The target was a TfoX N-terminal domain-containing protein.

Target sequence: MSSTLHNSLLWVFDPFERNATFFRKRMFGSEAAYVNGRQCLAVIDRDAPWDGLLVCTSHEHHASLVEQMPALRPHPVLGKWLYIPQSEIEFEAVAARVASLVLAGDPRIGIEPKPREPRKSRKTGQGRAMPRRRAGENV

Starting nanobody, numbered sequentially rather than by an antibody scheme: EVQLVESGGGLVQPGGSLTLSCAASGFTFSATTLAWYRQAPGKKRELVAYITNGGDTGYMKSVKGRFTISRDNAKNSVYLQMNSLRAEDTAVYYCAALMAEGMRAYWGQGTLVTVSS

Backbone model:
């Protein structure tokens, strides 16, 4: 497999491109979108059940999100998260709606990574580690 | 060590039935989503059925109503009952343990199911 992997679902993140807090991270052949320091979405272009869109949320939000977007369902492995396979007819509409909710700061979407990290400024590269270490207290 | 051992594959006529079994060890079975996949020659491996730790199930469209996944947590085993078999069901069937941590899967060696008259 080529190292220039193309995830055919990266277009789901297009609404985030002008958001200064947006950052994406690749892992295990998936792409995760972070907005305002929280992991909000992931897109996957692999074998089921790793195909389509994952909405990073928690169990208490399932009923209200599914009422708004009935094509969402709990993921069969990551059951705290909601999921829509890319083969679903409503995939594009749900992806657009979820992206809009994320941009609006909907508190039902997004989880803090463990352990803590992230810094949106790091995707530019200028604010990286050095200032942290400044910490860098030269002993 | 995680181990998954499938059994029960074989040759069967169209319309026939077959039960696949998978014995598992080396992980907390009752907390884990188990699945059956299949791979026909020249095709990608596809998810046939899954069963969560809470007992929720899902099936691919072409097998829904014909196949039933079940689990026995006391025996650390997962099963696939396959009824009304068709030639298109011919494949190697794999048992899988799907781990949330790291989005990881452990696979068995596979058992061949051939549906032929």
């Amino acid at each position: 497999m080529s190292s220039t992997l193309h995830n055919s679902l990266l277009w789901v993140f297009d609404p985030f491109e002008r958001n200064a807090t947006f950052f994406r991270k690749r892992m295990f052949g998936s792409e995760a979108a972070y907005v305002n320091g929280r992991q909000c979405l992931a897109v996957i272009d692999r074998d089921a059940p790793w195909d389509g869109l994952l909405v990073c949320t928690s169990h208490e939000h399932h009923a209200s999100l599914v009422e708004q977007m009935p094509a969402l369902r709990p993921h069969p492995v990551l059951g705290k998260w909601l999921y829509i396979p890319q083969s679903e007819i409503e995939f594009e509409a749900v992806a657009a709606r979820v992206a809009s909710l994320v941009l609006a700061g909907d508190p039902r979407i997004g989880i803090e990574p463990k352990p803590r990290e992230p810094r949106k400024s790091r995707k530019t590269g200028q604010g990286r580690a050095m200032p942290r270490r400044r910490a860098g207290e030269n002993v | 060590e995680v181990q998954l051992v499938e059994s029960g594959g074989g040759l069967v006529q169209p319309g026939g039935s077959l039960t696949l079994s998978c014995a598992a060890s080396g992980f907390t079975f009752s907390a884990t989503t188990l699945a059956w996949y299949r791979q026909a020659p020249g095709k990608k491996r596809e998810l046939v059925a899954y069963i969560t730790n809470g007992g929720d199930t899902g099936y691919m469209k072409s097998v829904k109503g014909r196949f039933t996944i079940s689990r026995d947590n006391a025996k650390n085993s997962v099963y696939l009952q396959m009824n009304s078999l068709r030639a298109e069901d011919t494949a190697v069937y794999y048992c899988a343990a799907l781990m949330a941590e790291g989005m990881r899967a452990y696979w068995g060696q596979g058992t061949l199911v051939t549906v032929s008259s």

Nobody measured binding here; all the structures and effects below are computed predictions.

## Trial 1: M99->Y/G102->M/M103->I

Taken together, M99->Y/G102->M/M103->I were predicted to disfavor binding strongly. In the starting CDR3, M103 rested against target W50, while M99 and G102 only grazed target V77 and F28, respectively. The variant could not be placed reliably on the target, so its contacts were unknown and no single replacement could be blamed. The starting nanobody remained the working design.

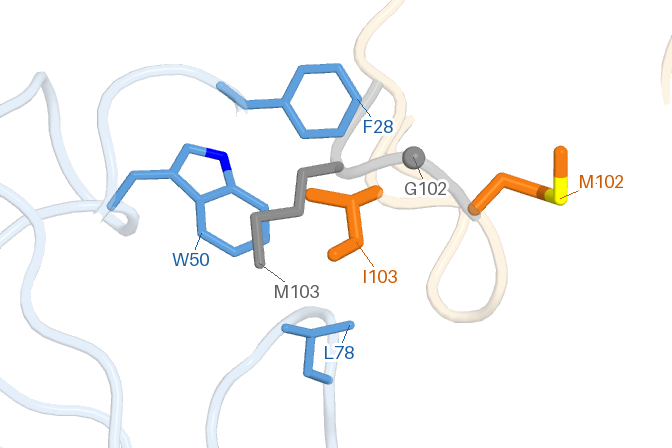
M103->I and G102->M overlaid on the starting pose, with old side chains in gray, new ones in orange, and target F28, W50 and L78 in blue. Throughout, dashed lines are the polar contacts of just the one model drawn; the text follows the consensus of the predictions, so the two can differ.

## Trial 2: T33->R/G102->S/M103->G

Grafting T33->R/G102->S/M103->G onto the working design greatly loosened its predicted grip. T33 in CDR1 had hydrogen-bonded to the backbone of target P76 and packed against both P76 and V77. No dependable pose emerged. Arginine may have been too long for that spot, and glycine removed the side chain that had met target W50.

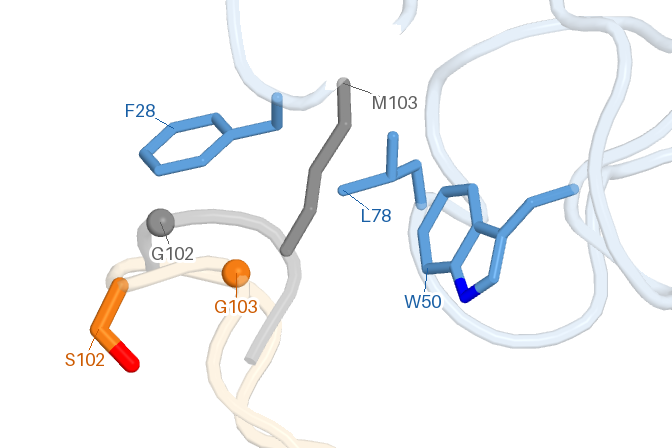
M103->G and G102->S overlaid on the starting pose, with target F28, W50 and L78.

## Trial 3: T52->Y/L98->I/M103->F

The prediction for T52->Y/L98->I/M103->F, in brief: it seemed to hurt binding badly. Binder T52 had contacted target P76, L98 had lain against target P49 and V77, and M103 had met target W50. With these packing residues all reshaped at once and the resulting pose uncertain, their effects could not be separated.

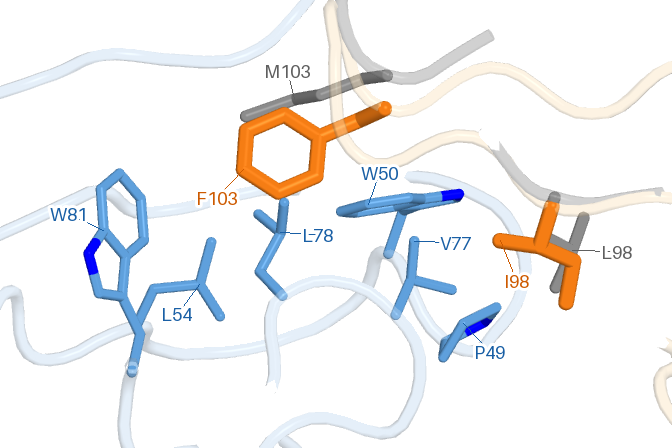
M103->F and L98->I overlaid on the starting pose, with target residues including P49, W50, V77 and L78.

## Trial 4: L34->M/N53->P/L98->F

The predicted affinity of the L34->M/N53->P/L98->F variant came out far behind the working design's. Of these binder residues, only L98 had made steady target contacts, and the variant found no convincing pose. A rigid phenyl ring may have fitted poorly against target P49 and V77, though the other replacements could have altered the shape of CDR1 or CDR2.

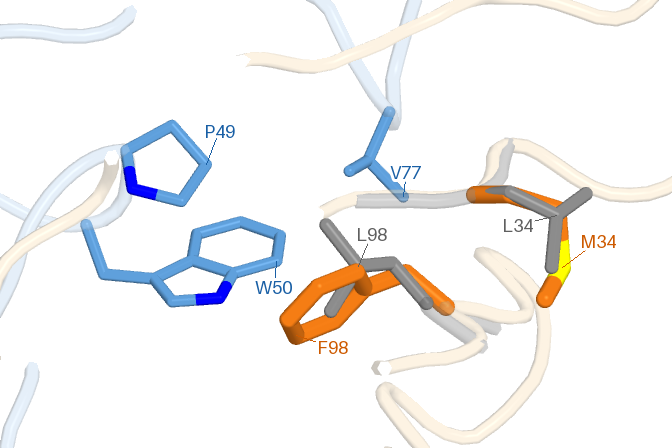
L98->F and L34->M overlaid on the starting pose, with target P49, W50 and V77.

## Trial 5: A100->K/M103->P/A105->N

Carrying A100->K/M103->P/A105->N, the modelled complex appeared much less stable. In CDR3, A100 had brushed target V77 and L78, M103 had met target W50, and A105 had no regular partner. The new contacts could not be established. Lysine's charge near nonpolar residues was a possible cost, as was proline, which restricts the backbone and lacks an amide hydrogen.

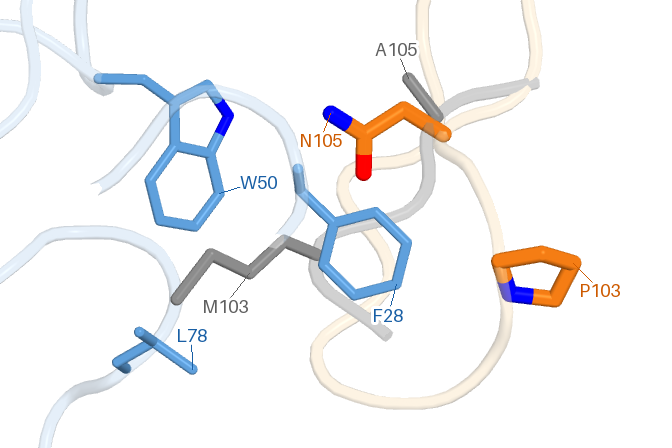
M103->P and A105->N overlaid on the starting pose, with target F28, W50 and L78.

## Trial 6: Y50->N/T52->S/L98->A

As a set, Y50->N/T52->S/L98->A was predicted to disfavor binding heavily. Y50 and T52 in CDR2 had both leaned on target P76, while binder L98 covered target P49 and V77. Every replacement shrank a side chain, so lost nonpolar packing was a plausible cause, although there was no trustworthy pose to check.

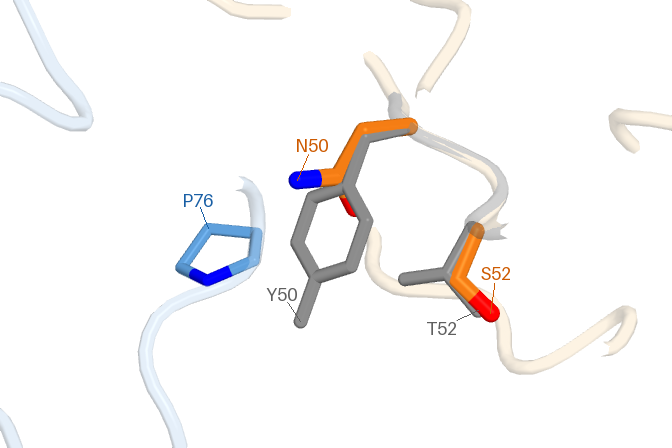
Y50->N and T52->S overlaid on the starting pose, with target P76.

## Trial 7: T52->W

Adding T52->W to the working design loosened its predicted grip. The compact CDR2 threonine had sat against target P76, whereas the tryptophan variant had no well-defined placement. Aromatic rings often pack well on proline, but binder Y50 already contacted this one, and there may have been little room for an indole too.

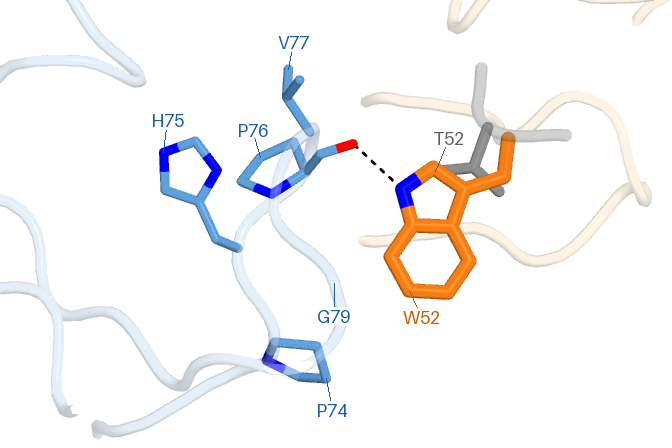
T52->W with target P74, H75, P76, V77 and G79.

## Trial 8: T33->E

The short answer on T33->E: it was predicted to hurt binding severely. The binder's threonine had supplied a hydrogen bond to the backbone of target P76, along with packing on P76 and V77. Glutamate left the pose unresolved. Like the arginine tried earlier, it is long and charged, which suggested that this site suited a short, neutral side chain.

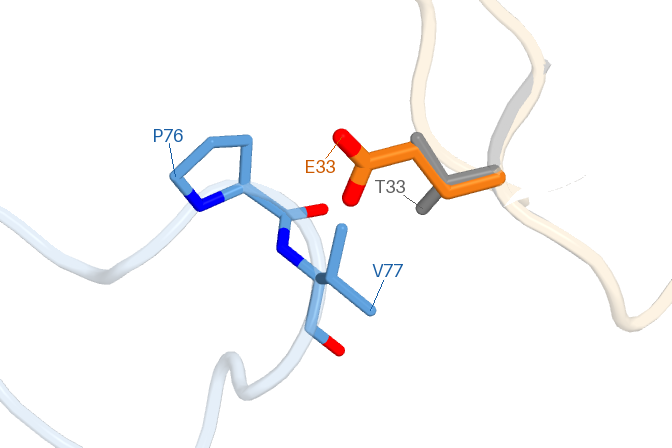
T33->E overlaid on the starting pose, with target P76 and V77.

## Trial 9: N53->P/G54->R/M103->F

Set against the working design, the N53->P/G54->R/M103->F variant came out ahead in predicted affinity. Where binder M103 had packed only against target W50, F103 reached M27, F28, I44, W50 and L78, and its backbone hydrogen-bonded to target R46 and W50. The broad ring probably filled this hydrophobic patch better than methionine.

CDR2 positions 53 and 54 made no lasting contact before or after, but indirect effects were possible, so the gain belonged to the set. N53->P and M103->F had each appeared in a losing combination that also replaced binder L98. All three replacements were carried forward.

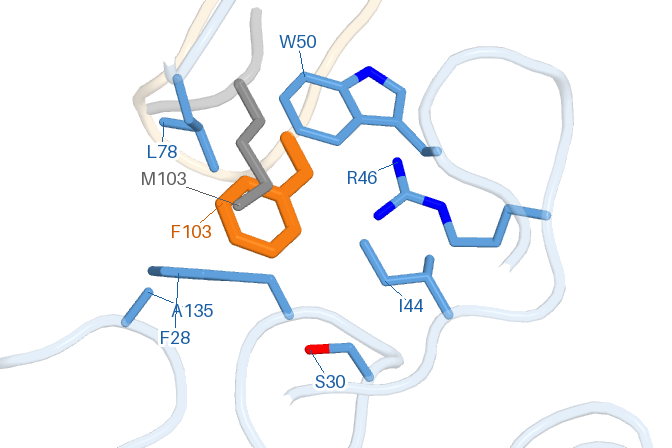
M103->F with target residues including F28, S30, I44, R46, W50 and L78.

## Trial 10: Y50->D/L98->V/A100->I

With Y50->D/L98->V/A100->I, the modelled complex appeared far less stable than that of the updated working design. Aspartate put a charge where the binder's ring had met target P76, and valine shortened the side chain facing target P49 and V77. Isoleucine added bulk where alanine had skimmed target W50, V77 and L78. Without a reliable pose, any of these could have been responsible.

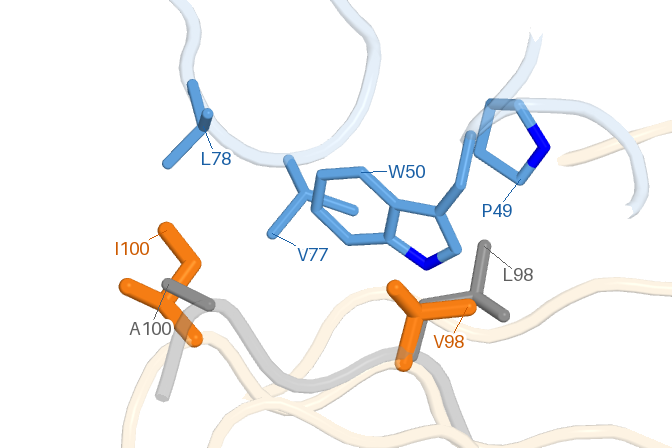
L98->V and A100->I overlaid on the working design's pose, with target P49, W50, V77 and L78.

## Trial 11: L98->I

Taken on its own, L98->I was predicted to disfavor binding strongly. The CDR3 leucine had nestled against target P49 and V77, yet its isomer gave no credible pose. Isoleucine keeps the size and nonpolar character but branches closer to the backbone, so shape appeared to matter here.

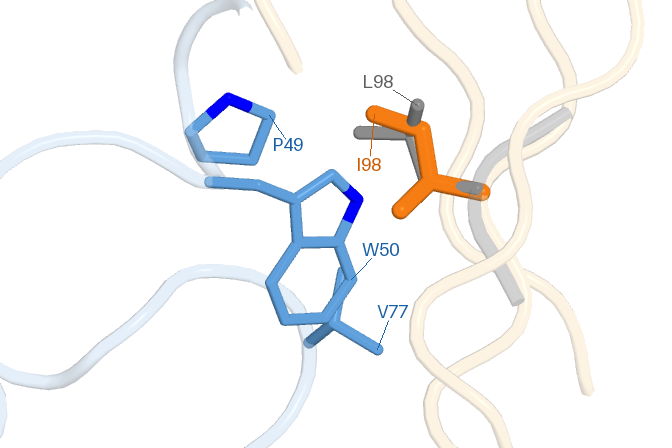
L98->I overlaid on the working design's pose, with target P49, W50 and V77.

## Trial 12: A100->T

Grafting A100->T onto the working design weakened its predicted hold. The CDR3 alanine had only light contact with target W50, V77 and L78, while threonine packed more fully against V77 and L78. Those contacts did not explain the loss, and alanine stayed.

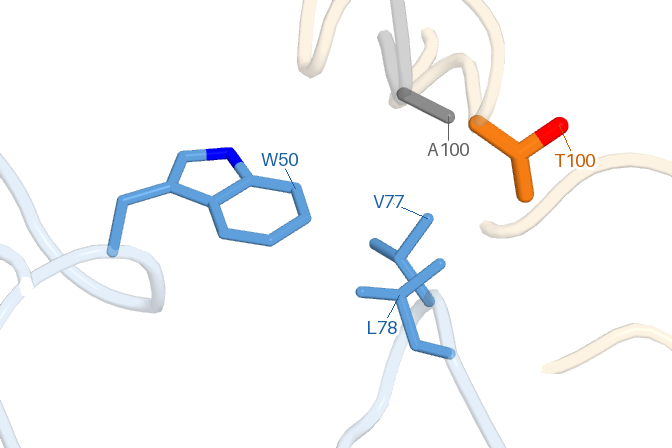
A100->T with target W50, V77 and L78.

## Trial 13: L98->R

A quick read of the L98->R prediction: it seemed to hurt binding greatly. Binder L98 had faced the hydrocarbon side chains of target P49 and V77, which offer nothing to balance a charge. That mismatch was a reasonable explanation, though the arginine could not be located with any certainty.

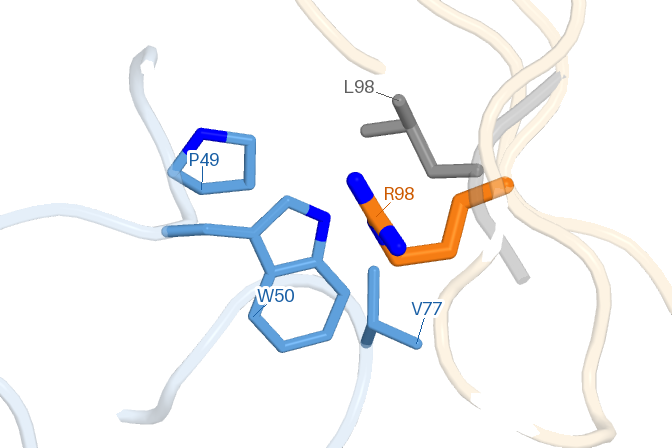
L98->R overlaid on the working design's pose, with target P49, W50 and V77.

## Trial 14: L98->Y

The computed affinity of the L98->Y variant fell far behind the working design's. Leucine's packing against target P49 and V77 again gave way to an uncertain pose. Since an isomer, a charged residue and an aromatic had each fared badly alone, binder position 98 probably depended on leucine's particular fit.

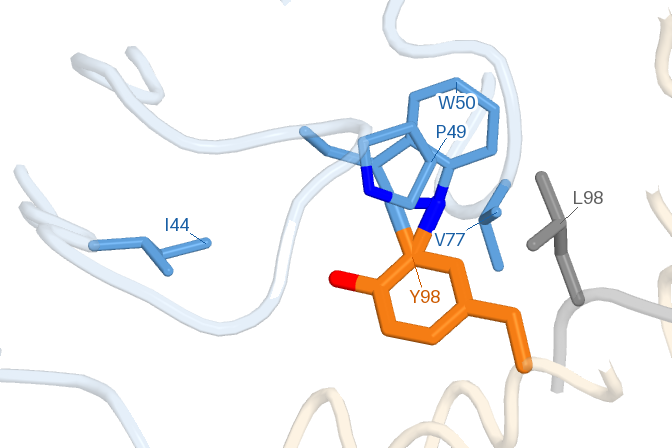
L98->Y with target I44, P49, W50 and V77.

## Trial 15: A105->N

Carrying A105->N, the modelled complex appeared more stable than the working design's. Alanine at this CDR3 position had no consistent contact, while asparagine formed a hydrogen bond to target W50. Its longer, polar side chain likely helped by reaching a partner that a methyl group could not. Any such benefit had been hidden in trial 5, where it came with A100->K/M103->P. A105->N joined the working design.

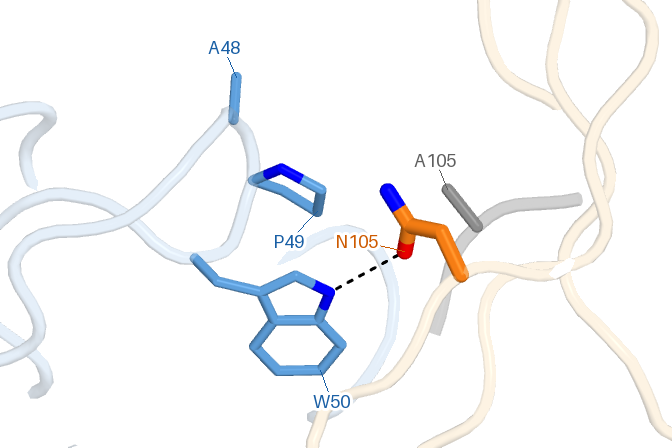
A105->N with target A48, P49 and W50.

## Trial 16: G102->Y

By itself, G102->Y appeared roughly binding-neutral in the prediction. The CDR3 glycine had made glancing contact with target F28 and R46, and tyrosine settled against F28. The contacts did not show why this extra aromatic packing brought no clear gain. Glycine was kept.

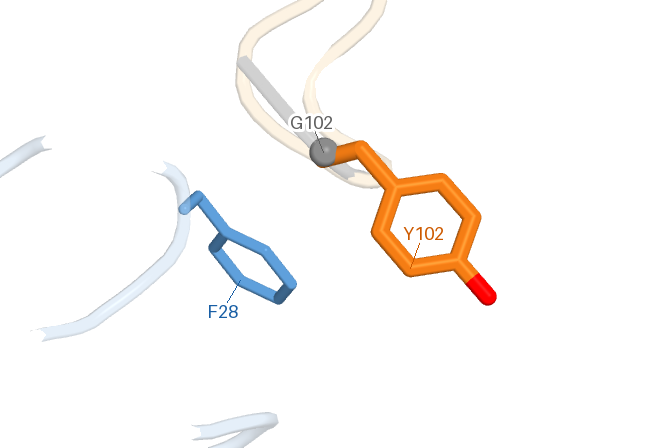
G102->Y with target F28.

## The final design and what the target wants

The best design carried N53->P/G54->R/M103->F/A105->N. It was predicted to bind far better than the start, with moderate confidence in the modelled interface.

Final sequence: EVQLVESGGGLVQPGGSLTLSCAASGFTFSATTLAWYRQAPGKKRELVAYITPRGDTGYMKSVKGRFTISRDNAKNSVYLQMNSLRAEDTAVYYCAALMAEGFRNYWGQGTLVTVSS

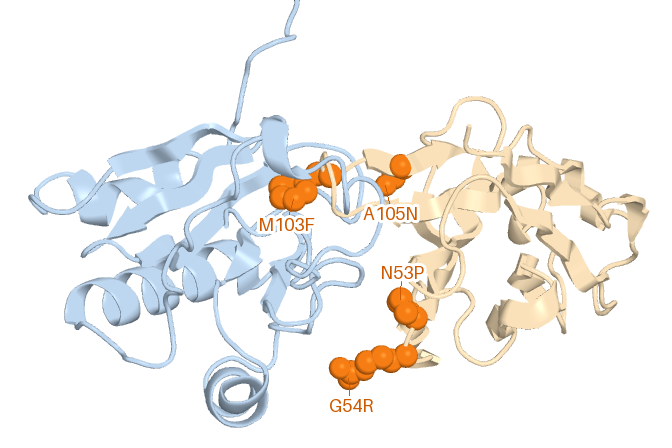
The final complex, with the target in pale blue, the binder in pale orange and side chains that differ from the start as orange spheres.

The predictions favored a close fit to two target loops. On one, binder T33, Y50 and T52 gathered around target P76, with T33 hydrogen-bonding to its backbone. On the other, framework Y37 hydrogen-bonded to the backbone of target A48 and framework L47 packed against that residue, though neither was varied. Binder L98 bridged the loops through target P49 and V77.

Further along CDR3, the favored design had an aromatic F103 against target M27, F28, S30, I44, W50 and L78, with its backbone hydrogen-bonded to target R46. A polar N105 added the hydrogen bond to target W50.

In the binder, the predictions argued against glutamate at 33, tryptophan at 52, threonine at 100 and every replacement tried at 98, while 102 tolerated tyrosine without benefit. They favored compact threonines at 33 and 52, leucine at 98, a small alanine at 100 and asparagine at 105. On the less direct evidence of combined replacements, they also favored aromatic rings at 50 and 103.